A binder for the nickel-responsive regulator NikR faces a mixed surface: the edge of a β-strand, with backbone groups open to hydrogen bonding, beside a helix bearing arginine and histidines. It must fit both while supplying partners for the polar groups it buries. The structures here are models, so every effect on binding is a prediction, not a measurement.

Target sequence: MQRITISIDDDLLDTIDRLSARRGYASRSEALRDIVREAVTREQSAEAEDAPCLATLTYVYEHETRDLASRLTRAQHHRHDLSVATLHVHVDEHECLEVAVLKGSVREVTTFADGVTTQRGVRLGALQIVPAVGHAGHAHDHQT

Starting minibinder, 64 residues: EDFPEDPYISLPLSYDGRYYTVMMSLRDRRIYIYAMEGDRLRRLDPSAPEFEELERRFREFFGL

This is the structural model for those sequences.
Amino acid sequence: MQRITISIDDDLLDTIDRLSARRGYASRSEALRDIVREAVTREQSAEAEDAPCLATLTYVYEHETRDLASRLTRAQHHRHDLSVATLHVHVDEHECLEVAVLKGSVREVTTFADGVTTQRGVRLGALQIVPAVGHAGHAHDHQT
Amino acid sequence: EDFPEDPYISLPLSYDGRYYTVMMSLRDRRIYIYAMEGDRLRRLDPSAPEFEELERRFREFFGL
């Protein structure tokens, strides 16, 4: 363990002491170590979720569910910024399969996928995150 | 809403600041275009001025 000495403003030290009292730290050093650990952990988690990605979202649903196909299409329309393309296939007399190709941050893609796969009547939801590596064919420019 | 006969493919495209969902049935190759009006999807009339351009861009994206 290394020891360091730091100069700190009185106001900031008061802030650390108030936080320590609220959280129950036994010393200023303990408070500082935990604050630094929390900040590092938060930064690493946010960076991973903010990373750009490609993804496929696959799910099955019953086409006889009257409103479901329309709701799923509206969800993709509301997040057209994430949608690259979608394939819709009739699997049998009762069920449809959709495969959506998505592009965005991990957080955005995961949030969207959760919104789709938790809908009543949707099953076998699977999200595959694909790192944005390689040279797959380009999507249309969605900004024009 | 009358969606294309399955299987079909779709993607979003923008035109003049608006977003459209463009779909094509793989059975008959017909193009269907939808836009949001309020909280509902509404099918774009094939005679609309943006239809031909959206269809052309759709075909370009898929190499059709």

The binder's first strand pairs with the target's through two backbone links, Tyr8 to His88 and Ser10 to Thr86. Binder Phe3, Thr21, Met36 and Leu41 meet the target helix spanning Ala69 to His80. Each candidate carries mutations in the template, the best binder so far, and is compared with it.

What happens when Leu11, in the binder's first strand, is changed to Glu?

Prediction: The score is essentially unchanged. Leucine rests against target Ala85, whereas glutamate only grazes Val84 and Ala85. This small hydrophobic contact appears dispensable.

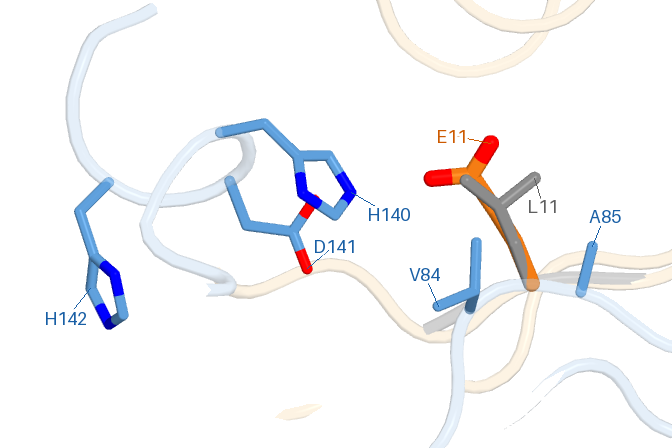
Leu11 to Glu near target Val84 and Ala85, with the old side chain gray, the new one orange and target residues blue. In every panel, a dashed line is a polar contact in that particular model; the text counts only contacts that most of the models share.

How does the binder fare with Tyr8 to Arg in the first strand and Arg57 to Leu in its helix?

Prediction: There is no appreciable gain or loss. Arg8 reproduces tyrosine's backbone pairing, additional hydrogen bond and packing with target His88, so a ring seems unnecessary here. Leu57 gives up only a glancing contact with target Thr144.

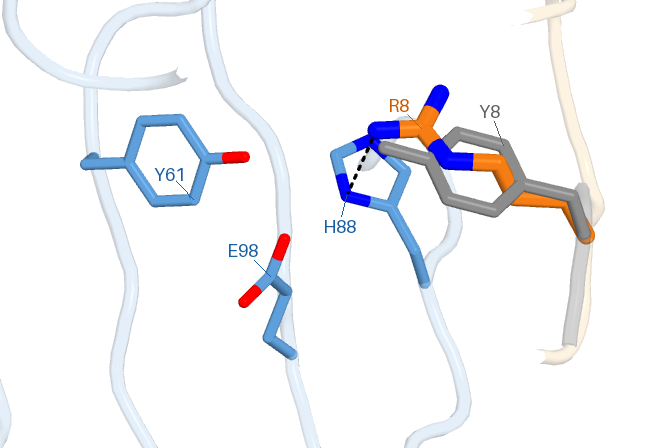
Tyr8 to Arg with target Tyr61, His88 and Glu98.

What follows from Thr21 to Tyr and Met36 to Arg, in the second and third strands?

Prediction: The pair is expected to destabilize the complex severely, and no reliable binding arrangement emerges. In the template, Thr21 hydrogen-bonds to target His77, while Met36 lies against Arg74 and His77. Crowding by tyrosine or charge repulsion from arginine could be responsible.

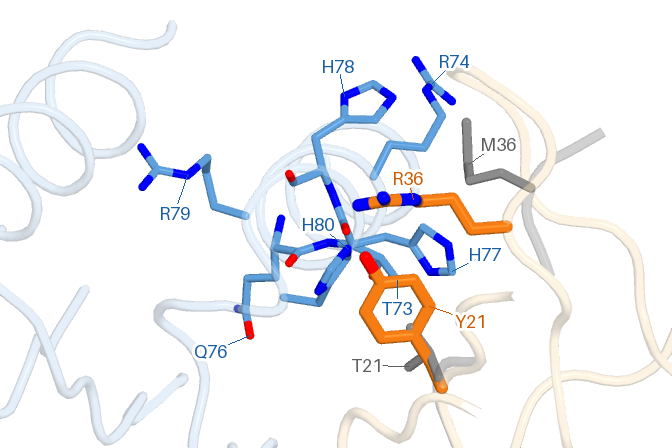
Thr21 to Tyr and Met36 to Arg, overlaid on the template's pose near target Arg74 and His77.

What does Phe61 to Ala do in the binder's helix?

Prediction: The candidate scores level with the template. Phenylalanine only brushes target Val84 and Ala85, and alanine makes no lasting contact, suggesting that the ring contributes little.

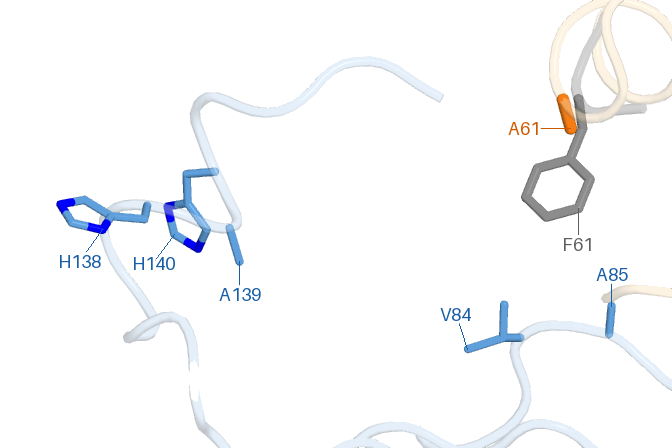
Phe61 to Ala near target Val84 and Ala85.

What is the effect of Tyr8 to His with Tyr19 to Lys in the second strand?

Prediction: This candidate is inferior by the score. His8 keeps the backbone pairing with target His88 but drops the additional hydrogen bond. Lys19 still touches target His80, yet the backbone bond to His77 disappears. Binder Glu1 and Phe3 also lose contacts, which a new bond from Glu5 to target His90 apparently cannot offset.

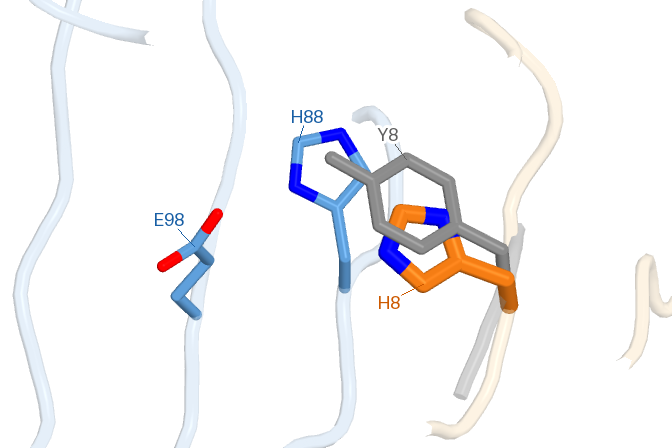
Tyr8 to His with target His88 and Glu98.

What about Met36 to Ile together with Asp39 to Arg in the following loop?

Prediction: A large loss results, with the binder's placement left uncertain. Both original residues contact target Arg74, Met36 by packing and Asp39 through a backbone hydrogen bond. Branched isoleucine may fit poorly, or Arg39 may repel Arg74; the pair cannot separate these causes.

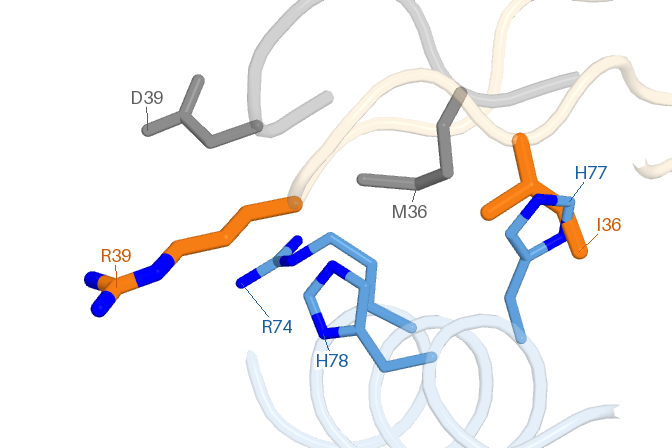
Met36 to Ile and Asp39 to Arg, superimposed on the template's pose beside target Arg74, His77 and His78.

How do Glu1 to Gln at the terminus and Leu41 to Pro in the fourth strand affect the complex?

Prediction: They are predicted to destabilize it. Glu1's hydrogen bond to target Ser70 is gone, as is Leu41's packing against Thr73, Arg74 and His77. The binder shifts, and its Phe3 leaves the target helix. Proline lacks a backbone NH and may distort the strand, although its effect is not isolated.

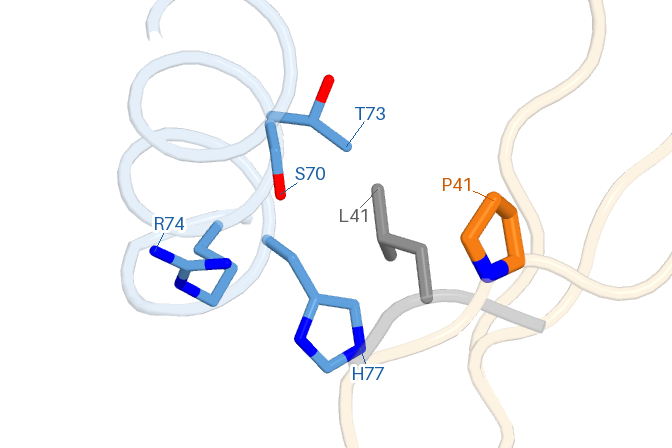
Leu41 to Pro with target Ser70, Thr73, Arg74 and His77.

What comes of combining Tyr19 to Thr with Met36 to Arg?

Prediction: The candidate is far inferior, and the model finds no dependable pose. The template uses Tyr19 to engage target His77 and His80, and Met36 to cover Arg74 and His77. Arg36 has now featured in two large losses, making it the likelier cause.

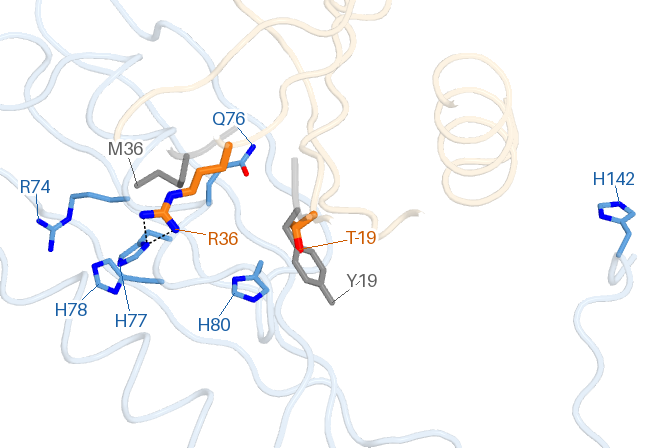
Tyr19 to Thr and Met36 to Arg near target Arg74, His77 and His80.

How does the complex respond to Arg40 to Leu in the fourth strand?

Prediction: It is sharply destabilized in the model, with no trustworthy arrangement. Binder Arg40 scarcely reaches target Arg74, so direct contacts do not explain the result.

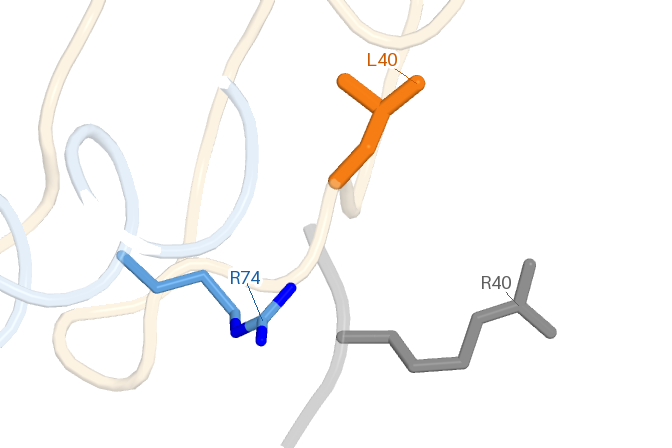
Arg40 to Leu, laid over the template's pose beside target Arg74.

What does Thr21 to Asn do alone?

Prediction: It brings a loss. Threonine's hydrogen bond to target His77 gives way to a faint contact with Thr73, and binder Glu1, Leu11 and Asp39 lose contacts too. Polarity alone seems insufficient: threonine probably offers the right reach, along with a shape suited to strands.

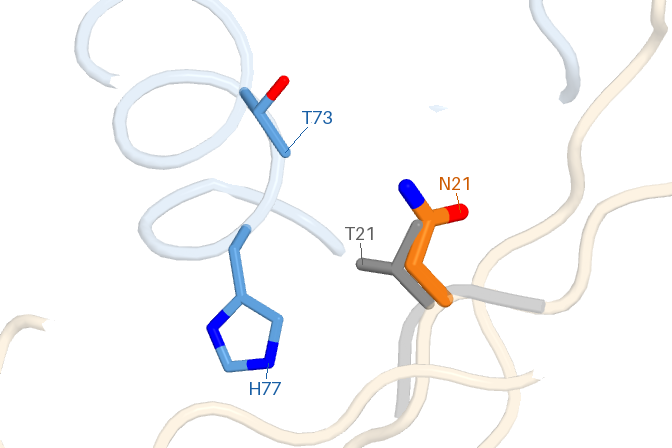
Thr21 to Asn with target Thr73 and His77.

What follows from Phe62 to Tyr in the binder's helix?

Prediction: The score falls steeply, and the binder's position becomes unreliable. Phe62 packs against target Ala85. The added hydroxyl may lack room or a hydrogen-bonding partner in this nonpolar spot.

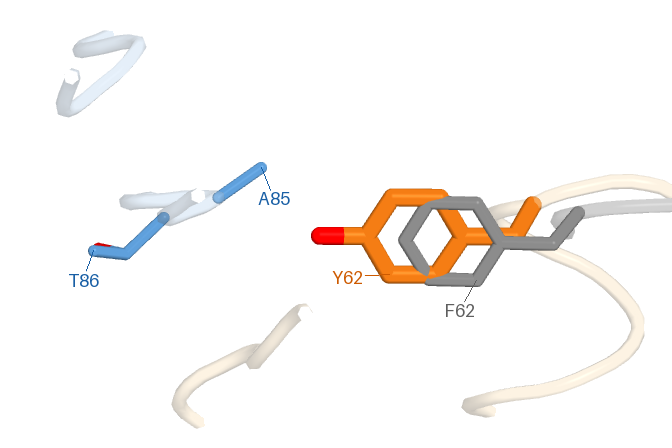
Phe62 to Tyr beside target Ala85 and Thr86.

How does the opening loop respond to Phe3 to Asp and Pro7 to Val?

Prediction: The candidate is inferior to the template. Phe3's packing on target Ala69, Ser70 and Thr73 is replaced by a backbone hydrogen bond from Asp3 to His90. Val7 keeps proline's contact with target Val89 and adds Leu87, but the pose moves and binder Glu1 and Asp6 lose their hydrogen bonds. Removing the aromatic anchor is a plausible cause.

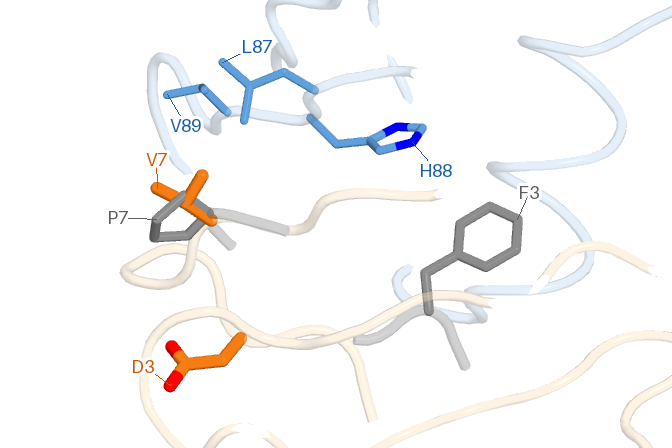
Phe3 to Asp and Pro7 to Val near target Leu87, His88 and Val89, with the old binder superimposed on the new pose.

What is the effect of Tyr19 to Thr alone?

Prediction: It is effectively neutral. Thr19 preserves the backbone bond to target His77, packs against His77 and His80, and adds a hydrogen bond to His80, while binder Glu1 loses its bond to Ser70. The ring appears optional.

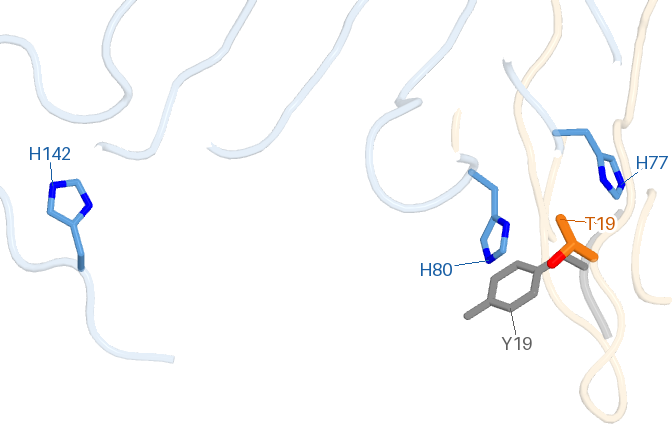
Tyr19 to Thr with target His77, His80 and His142.

And Met36 to Arg alone?

Prediction: It is predicted to destabilize the complex greatly, leaving no credible pose. This mutation therefore suffices for a loss as large as those of both pairs containing it. Methionine offers target Arg74 and His77 a flexible, neutral surface, whereas arginine probably forces positive charges together.

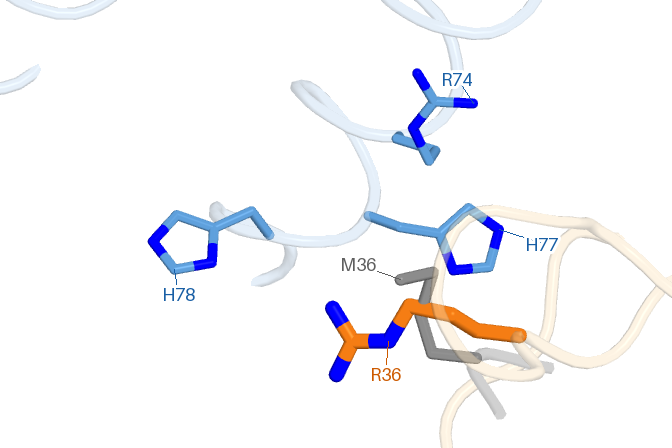
Met36 to Arg near target Arg74, His77 and His78.

What comes of Tyr20 to Phe in the second strand with Phe61 to Ile?

Prediction: The candidate is superior by the score and becomes the template, carrying both mutations forward. Residue 20 only skims target His77 in either form, and Ile61 loses the faint contact with Val84 and Ala85. The contacts leave this gain unexplained, and neither mutation can be credited alone.

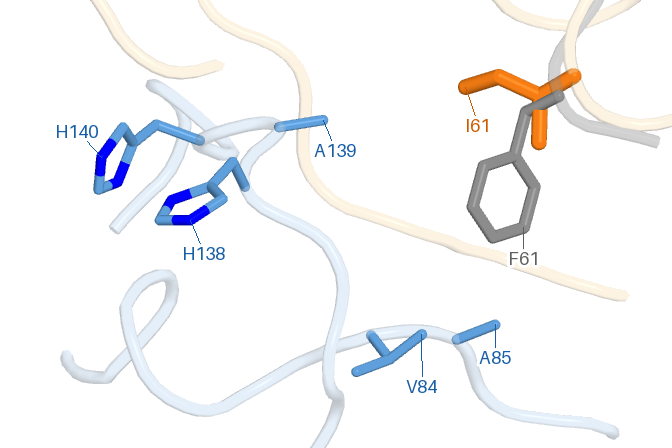
Phe61 to Ile near target Val84 and Ala85.

How does this template fare with Asp6 to Gln in the opening loop and Met36 to Phe?

Prediction: The result is a loss. Gln6 extends aspartate's contact with target His90 to its backbone and to His88 and Val89, while Phe36 adds Thr73 to methionine's partners. However, binder Phe3 loses target Ser70 and Leu41 loses Arg74. The rigid ring may displace its neighbors, or the lost negative charge may matter.

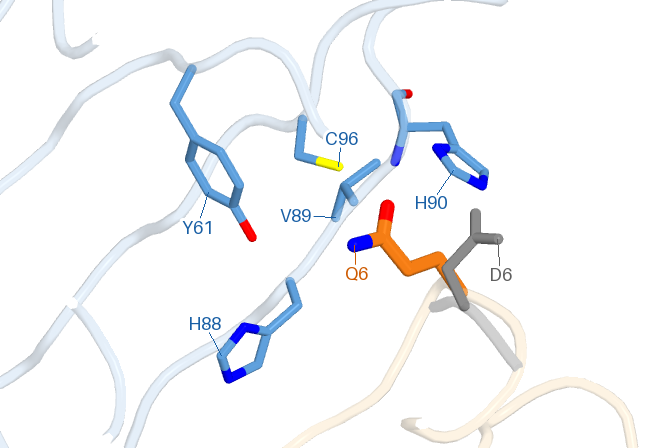
Asp6 to Gln with target His88, Val89 and His90.

What does Pro7 to Asp do in the same loop?

Prediction: It is predicted to stabilize the complex greatly, and the candidate becomes the template. Asp7 retains the packing on target Val89 and hydrogen-bonds to both the backbone and side chain of His90. Binder Glu5 gains a backbone bond to His90, while Asp6 releases that residue and Ile9 leaves Leu87. Replacing proline supplies a carboxylate and a backbone NH, which probably suit this end of the target strand.

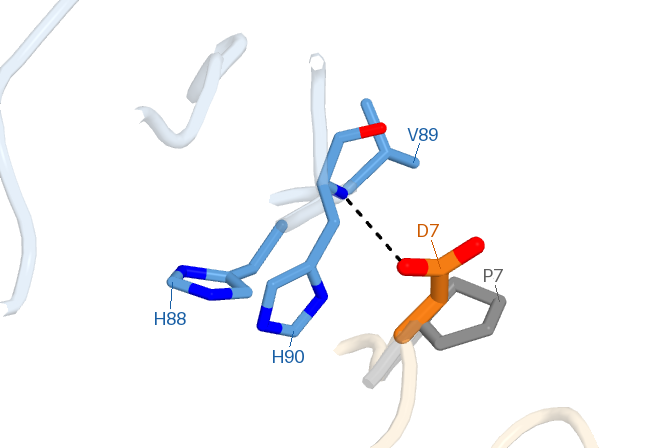
Pro7 to Asp with target His88, Val89 and His90.

What follows from Glu5 to Ser in that loop and Pro12 to Leu in the first strand?

Prediction: This candidate is far inferior. Ser5 keeps the backbone bond to target His90. Leu12 adds His77 to proline's contacts with His80 and Ser83, but binder Tyr19 loses its backbone bond to His77. Leucine may crowd this corner, though removing glutamate's charge could also contribute.

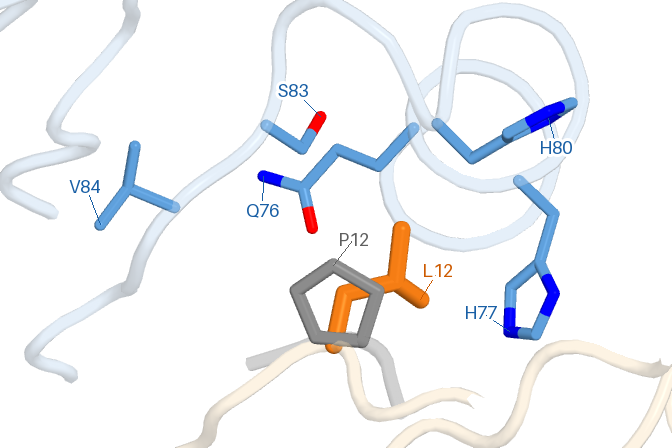
Pro12 to Leu with target His77, His80 and Ser83.

The best design overall carries Pro7 to Asp, Tyr20 to Phe and Phe61 to Ile. It is far superior to the start by the score, and its interface is modeled with confidence.

Final sequence: EDFPEDDYISLPLSYDGRYFTVMMSLRDRRIYIYAMEGDRLRRLDPSAPEFEELERRFREIFGL

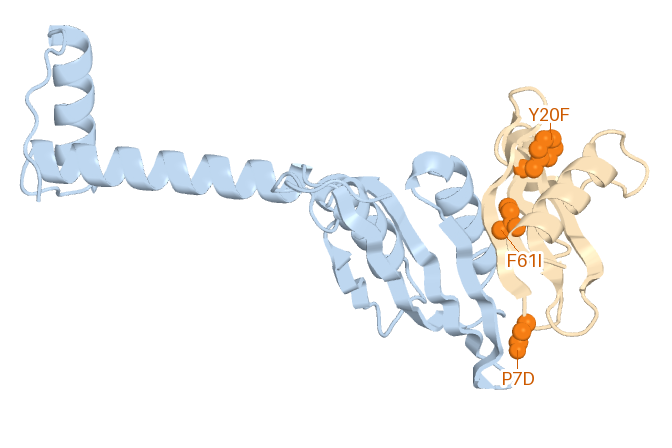
The final complex, with the target pale blue, the binder pale orange and side chains that differ from the start as orange spheres.

Along the target strand, the predictions favor backbone pairing from binder positions 8 and 10 to His88 and Thr86, with aspartate at 7 bonding to His90. Position 8 accepts tyrosine or arginine, both of which make an additional hydrogen bond to His88. Against the target helix, they favor threonine at 21 for His77 and flexible, neutral methionine at 36 for Arg74 and His77. Evidence from paired mutations also supports keeping the hydrophobic Phe3 and Leu41 and the compact Pro12, and retaining Phe20 with Ile61.

Binder positions 11, 19 and 61 allow some variation. The predictions argue against positive charge at 36, asparagine at 21, an added hydroxyl on Phe62 and leucine in place of Arg40. Extra contacts at a mutated residue are no guarantee of a predicted gain, particularly when neighboring residues lose theirs.